# Designing a minibinder for a PepSY domain-containing protein

The target is a PepSY domain-containing protein from Chloroflexota.

Target sequence: MAVRPALTIDRAQRQVQTYVNQYGNRHLVIDEIVQFQRNFYAIVKDTSTGHGAFEVLVNKTSGLVFPEYGPAMMWNTEYGMMRGRTTGGMMGHQTAGGSMTISTANAAREARQWLLKHQAGTIAETPDRFPGYYTIHFRRNGVIAGMLSINEYTGQIWYHNWHGKFISIKKVNG

Starting binder: MKLLYSKRVGGFRVELIEREDENGEERLVVRITELDTKDPIEIQMDEDMSLSDAKRLYKAIIDWVKRLQ

All structures and binding effects here are computed predictions, and none has been measured.

## The binder's fourth strand and following loop

How do E42→L and D46→E together change affinity? They probably lower it. Binder E42, in the fourth strand, and D46, in the following loop, only graze the target, and neither replacement keeps a steady contact. The pose shifts, and binder Q44 loses its backbone hydrogen bonds to target W158 and N161, which may explain the decline. The starting design remains the incumbent.

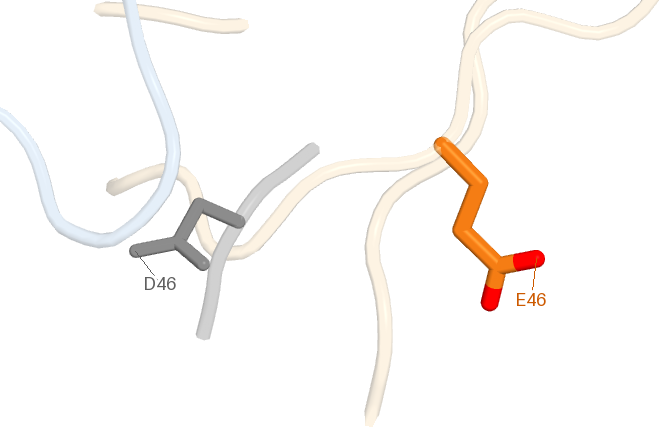
D46→E, with the old binder laid onto the new pose, the old side chain gray and the new one orange; target residues, blue in close-ups, are too distant to appear. Dashes in these pictures mark polar contacts in a single prediction; the text goes by what most predictions agree on, which may be fewer bonds.

Does D46→P strengthen binding? Yes, the predicted gain is large. The aspartate only brushes target I157 and W158, whereas proline rests against W158, and binder D48 gains a hydrogen bond to target Q156. Proline's nonpolar ring plausibly suits the tryptophan and may also stiffen the loop. This variant becomes the incumbent.

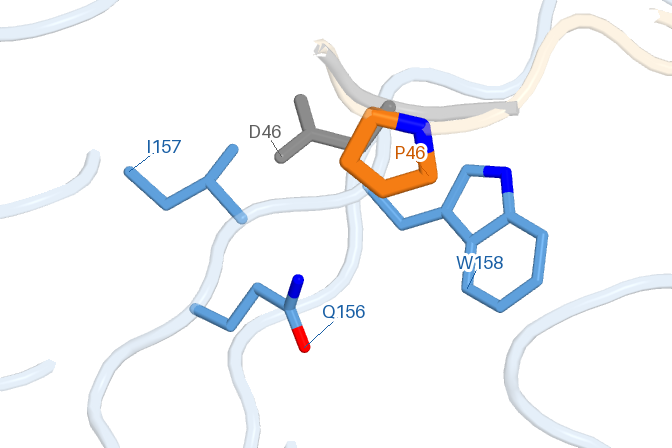
D46→P beside target Q156, I157 and W158.

## Around the target's Y69

Is the I32→F variant a stronger binder? No, it is expected to bind about as well. In the binder's third strand, phenylalanine keeps isoleucine's contact with target Y69 and also reaches F66. Binder L68 loses its own contact with F66, so the changes may cancel. I32 stays.

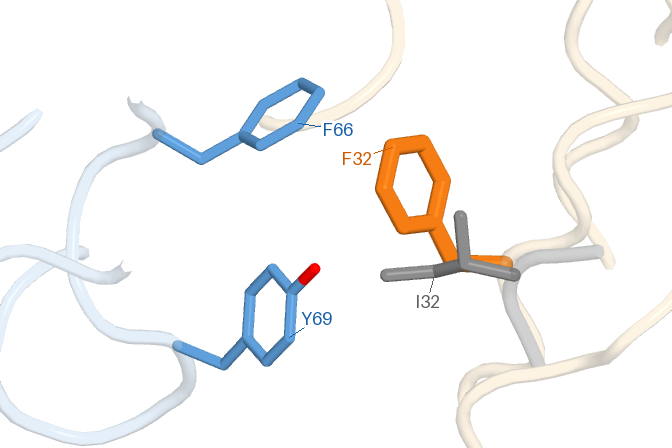
I32→F with target F66 and Y69.

What verdict would you give I61→M? Neutral, with modelled binding flat. Either side chain reaches from the binder's helix to target Y69 and M73, suggesting that both provide adequate nonpolar bulk. Small losses at binder I32 and L57 have little apparent effect. I61 stays.

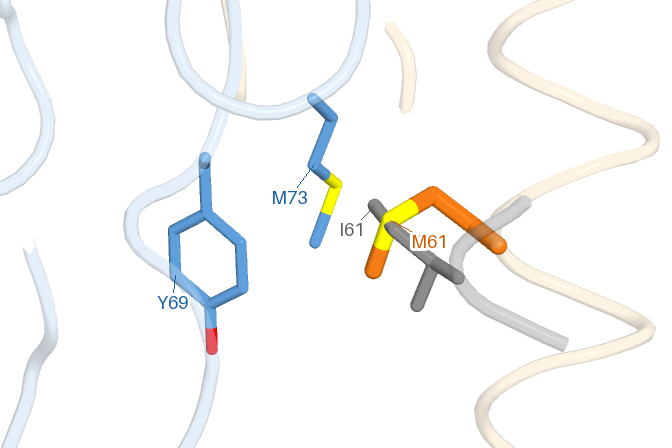
I61→M with target Y69 and M73.

## The binder's strand edge and helix

Would T37→Q with E42→L bind better or worse than the incumbent? Neither, according to the prediction. Binder loop position 37 stays peripheral, trading a glancing contact with target R4 for similar ones with R38 and N59. Binder position 42 now hydrogen-bonds to target N161 through the backbone, which leucine does just as glutamate does. Neither replacement is kept.

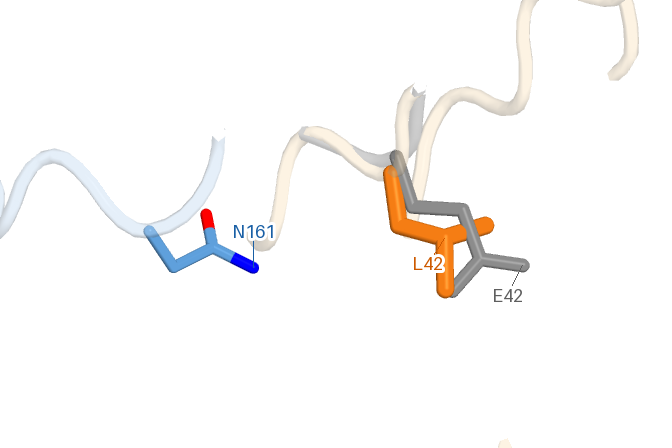
E42→L beside target N161.

How do F12→W and R56→E change affinity? They probably leave it unchanged. Both aromatic rings at position 12, in the binder's second strand, lie against target F66. In the helix, glutamate keeps arginine's contact with target M82 and adds a salt bridge to R85. Exposed charge pairs often yield little because water competes for them, which may apply here. The incumbent stands.

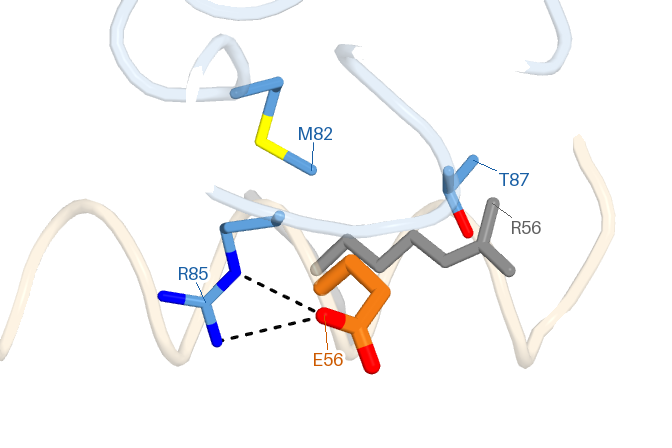
R56→E with target M82, R85 and T87.

Do I41→T and L57→M strengthen binding? Yes, predicted binding rises. On the binder's fourth strand, threonine gives up isoleucine's contacts with target Y69 and W162 but hydrogen-bonds to R38. In the helix, flexible methionine keeps leucine's contacts with target G70, M73, M74 and W158 and adds Y69. Either could help, and this step cannot separate them. Both enter the incumbent.

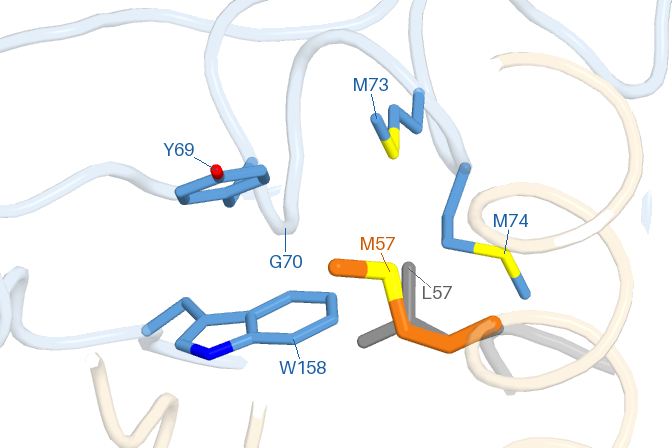
L57→M among target Y69, G70, M73, M74 and W158.

Is the variant with E42→N and R67→V a stronger binder? No, it is computed to bind about as well. Asparagine preserves the backbone bond to target N161, while valine gives up only the helix arginine's faint touch on target M81. Binder W64 loses a hydrogen bond to the target's V65 backbone, and binder V65 leaves target F66, at no evident cost. The pair is dropped.

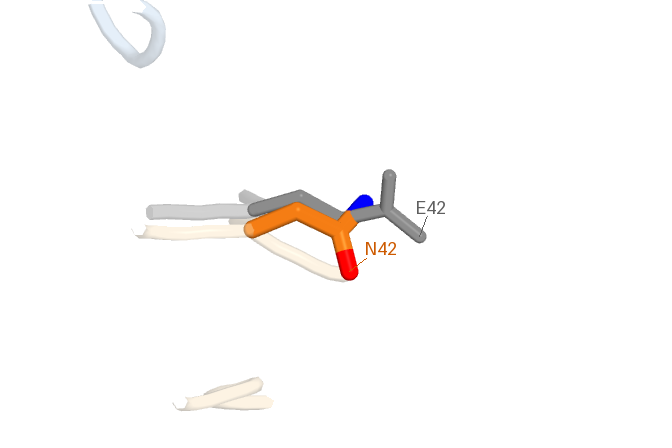
E42→N, with no target residue close enough to be drawn.

What verdict would you give D48→N with M57→I? Unfavourable, as predicted binding goes down. Asparagine in the binder's loop loses aspartate's hydrogen bond to target Q156. Isoleucine at 57 retains target M74 and W158 but loses Y69, G70 and M73, perhaps because its shorter, branched shape fits less well. Either loss could matter, and the incumbent is retained.

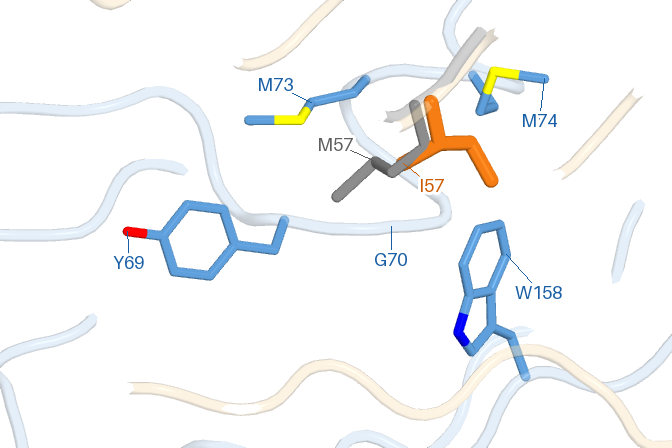
M57→I with target Y69, G70, M73, M74 and W158.

Would E42→H with M57→R bind better or worse than the incumbent? Far worse, in the model. Histidine keeps the backbone bond to target N161, but arginine loses methionine's contacts with target Y69, G70 and M73. Binder F12 and V65 also lose target F66. Placing a charge in this largely nonpolar patch is the likelier cause, though it is not tested alone. Both replacements are discarded.

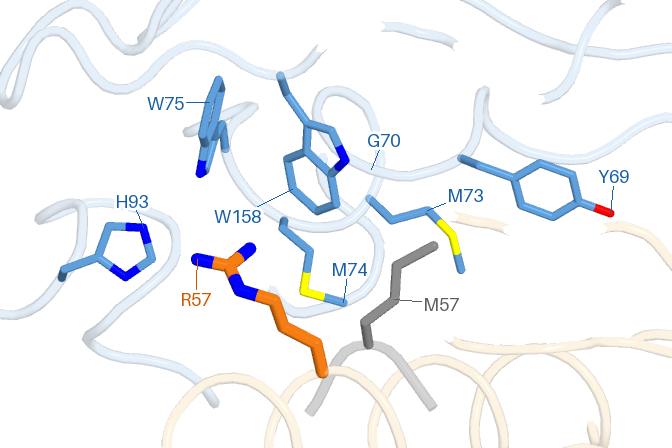
M57→R amid target Y69, G70, M73, M74, W75, H93 and W158.

## The binder's loop and its flanks

How do D53→Y and R56→L change affinity? They probably make little difference. In the binder's helix, aspartate only skims target M74, whereas tyrosine lies against M74 and M91 and hydrogen-bonds to W75. Leucine, however, loosens arginine's contact with target M82. The gain and loss may offset each other, or neither may matter much. Neither replacement is carried forward.

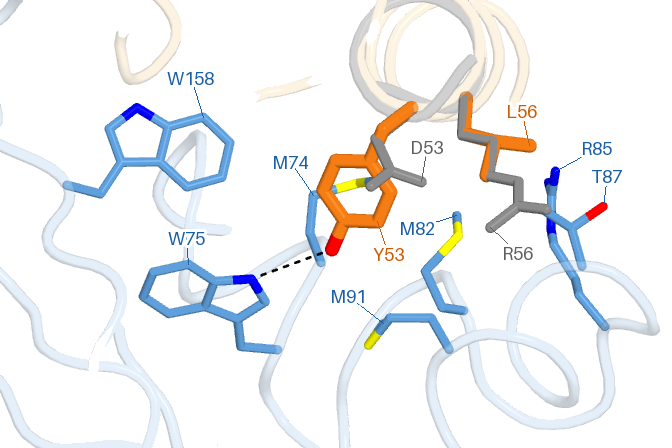
D53→Y and R56→L near target M74, W75, M82, R85, T87, M91 and W158.

Do I43→T and M49→A strengthen binding? No, it is predicted to weaken. Threonine in the binder's strand still meets target Y69 and W162 and adds W158, but may suit these rings less than nonpolar isoleucine does. Alanine in the loop loses methionine's contact with target W158. Hydrogen bonds from binder T41, E42 and W64 also disappear. The cause is not isolated, and the incumbent stands.

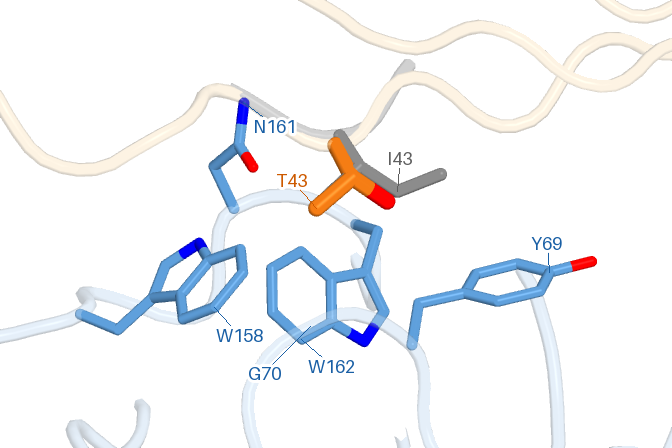
I43→T with target Y69, G70, W158, N161 and W162.

Is the variant with D48→N and D53→S a stronger binder? No, its expected binding is about the same. Serine, like aspartate, only skims target M74, and asparagine again loses the bond to target Q156. That bond therefore seems dispensable, which points to M57→I in the earlier decline involving D48→N. Both aspartates stay.

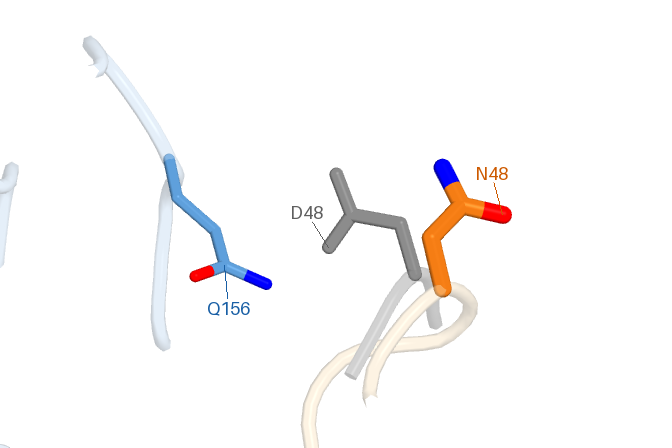
D48→N near target Q156.

What verdict would you give E42→D with M49→S? Favourable, as computed binding goes up. Aspartate keeps the backbone bond to target N161, serine trades methionine's contact with target W158 for a light touch on Q156, and binder T41 gains contact with target W162. These contacts do not clearly explain the gain. M49 does appear expendable, which casts suspicion on I43→T in the earlier pairing with M49→A. Both replacements join the incumbent.

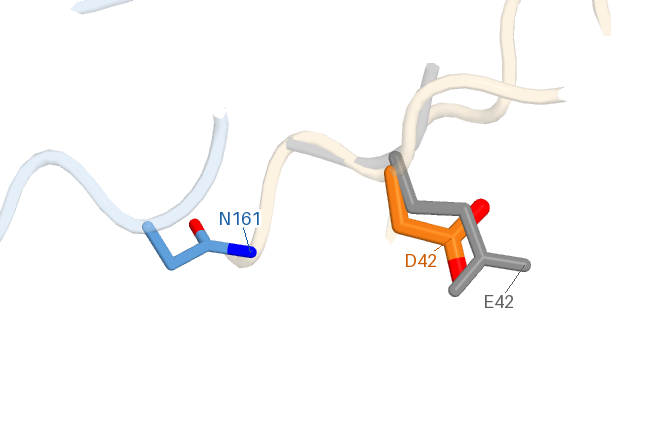
E42→D beside target N161.

Would P40→A with D42→M bind better or worse than the incumbent? Neither, as the prediction hardly moves. These binder strand positions keep their backbone hydrogen bonds, 40 to target R38 and 42 to target N161, which likely explains their tolerance of different side chains. The incumbent is unchanged.

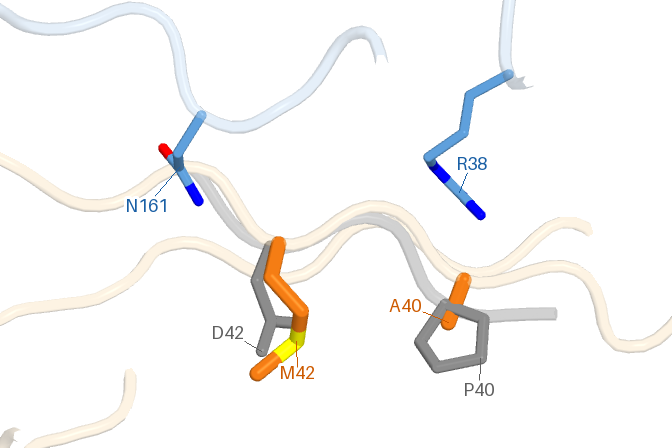
D42→M and P40→A with target R38 and N161.

How does M57→L change affinity? It probably leaves it unchanged. Leucine in the binder's helix loses target Y69 and G70 but holds M74, W158 and, unlike isoleucine or arginine, M73. This suggests that I41→T contributed to the earlier gain alongside L57→M, although the surrounding sequence has since changed. M57 stays.

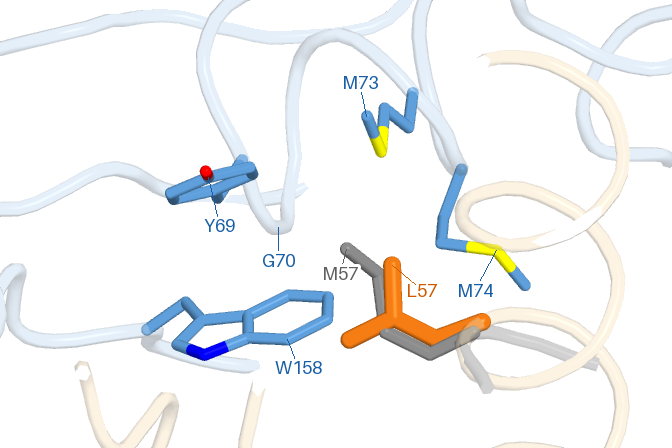
M57→L with target Y69, G70, M73, M74 and W158.

## The whole interface

The best design carries I41→T, E42→D, D46→P, M49→S and L57→M. It is predicted to bind far better than the start, with a confidently modelled interface.

Final binder: MKLLYSKRVGGFRVELIEREDENGEERLVVRITELDTKDPTDIQMPEDSSLSDAKRMYKAIIDWVKRLQ

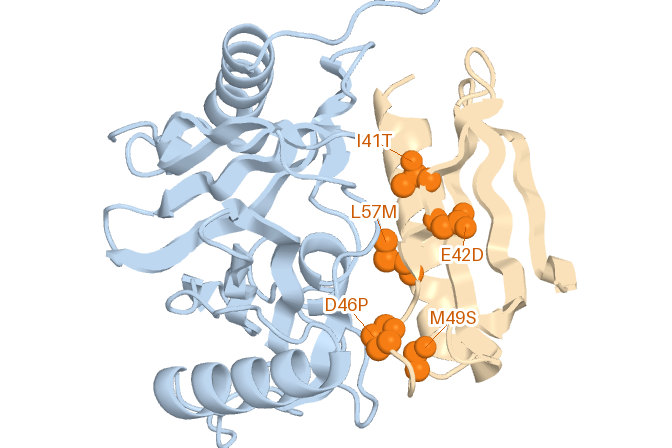
The final complex, with the target pale blue, the binder pale orange and side chains that differ from the start as orange spheres.

The predictions favor a binder strand whose positions 40, 42 and 44 make backbone hydrogen bonds to target R38, N161 and W158. Side chains at 40 and 42 can vary. Binder D39 and T41 offer polar partners to target R38, while nonpolar I43 lies against Y69 and W162. In the binder's loop, proline at 46 beside target W158 is the best-supported replacement, and position 49 can be small and polar.

On the helix, the predictions favor methionine or leucine at 57, reaching target M73, M74 and W158, and isoleucine or methionine at 61. Binder F12, W64, V65 and L68 cover the nonpolar surface around target F66. Larger rings at 12 or 32 and added contacts at 53 or 56 bring no predicted benefit in the variants tried. The replacements to avoid are arginine or isoleucine at 57, threonine at 43 and glutamate at 46, with the caution that each appears only alongside another change.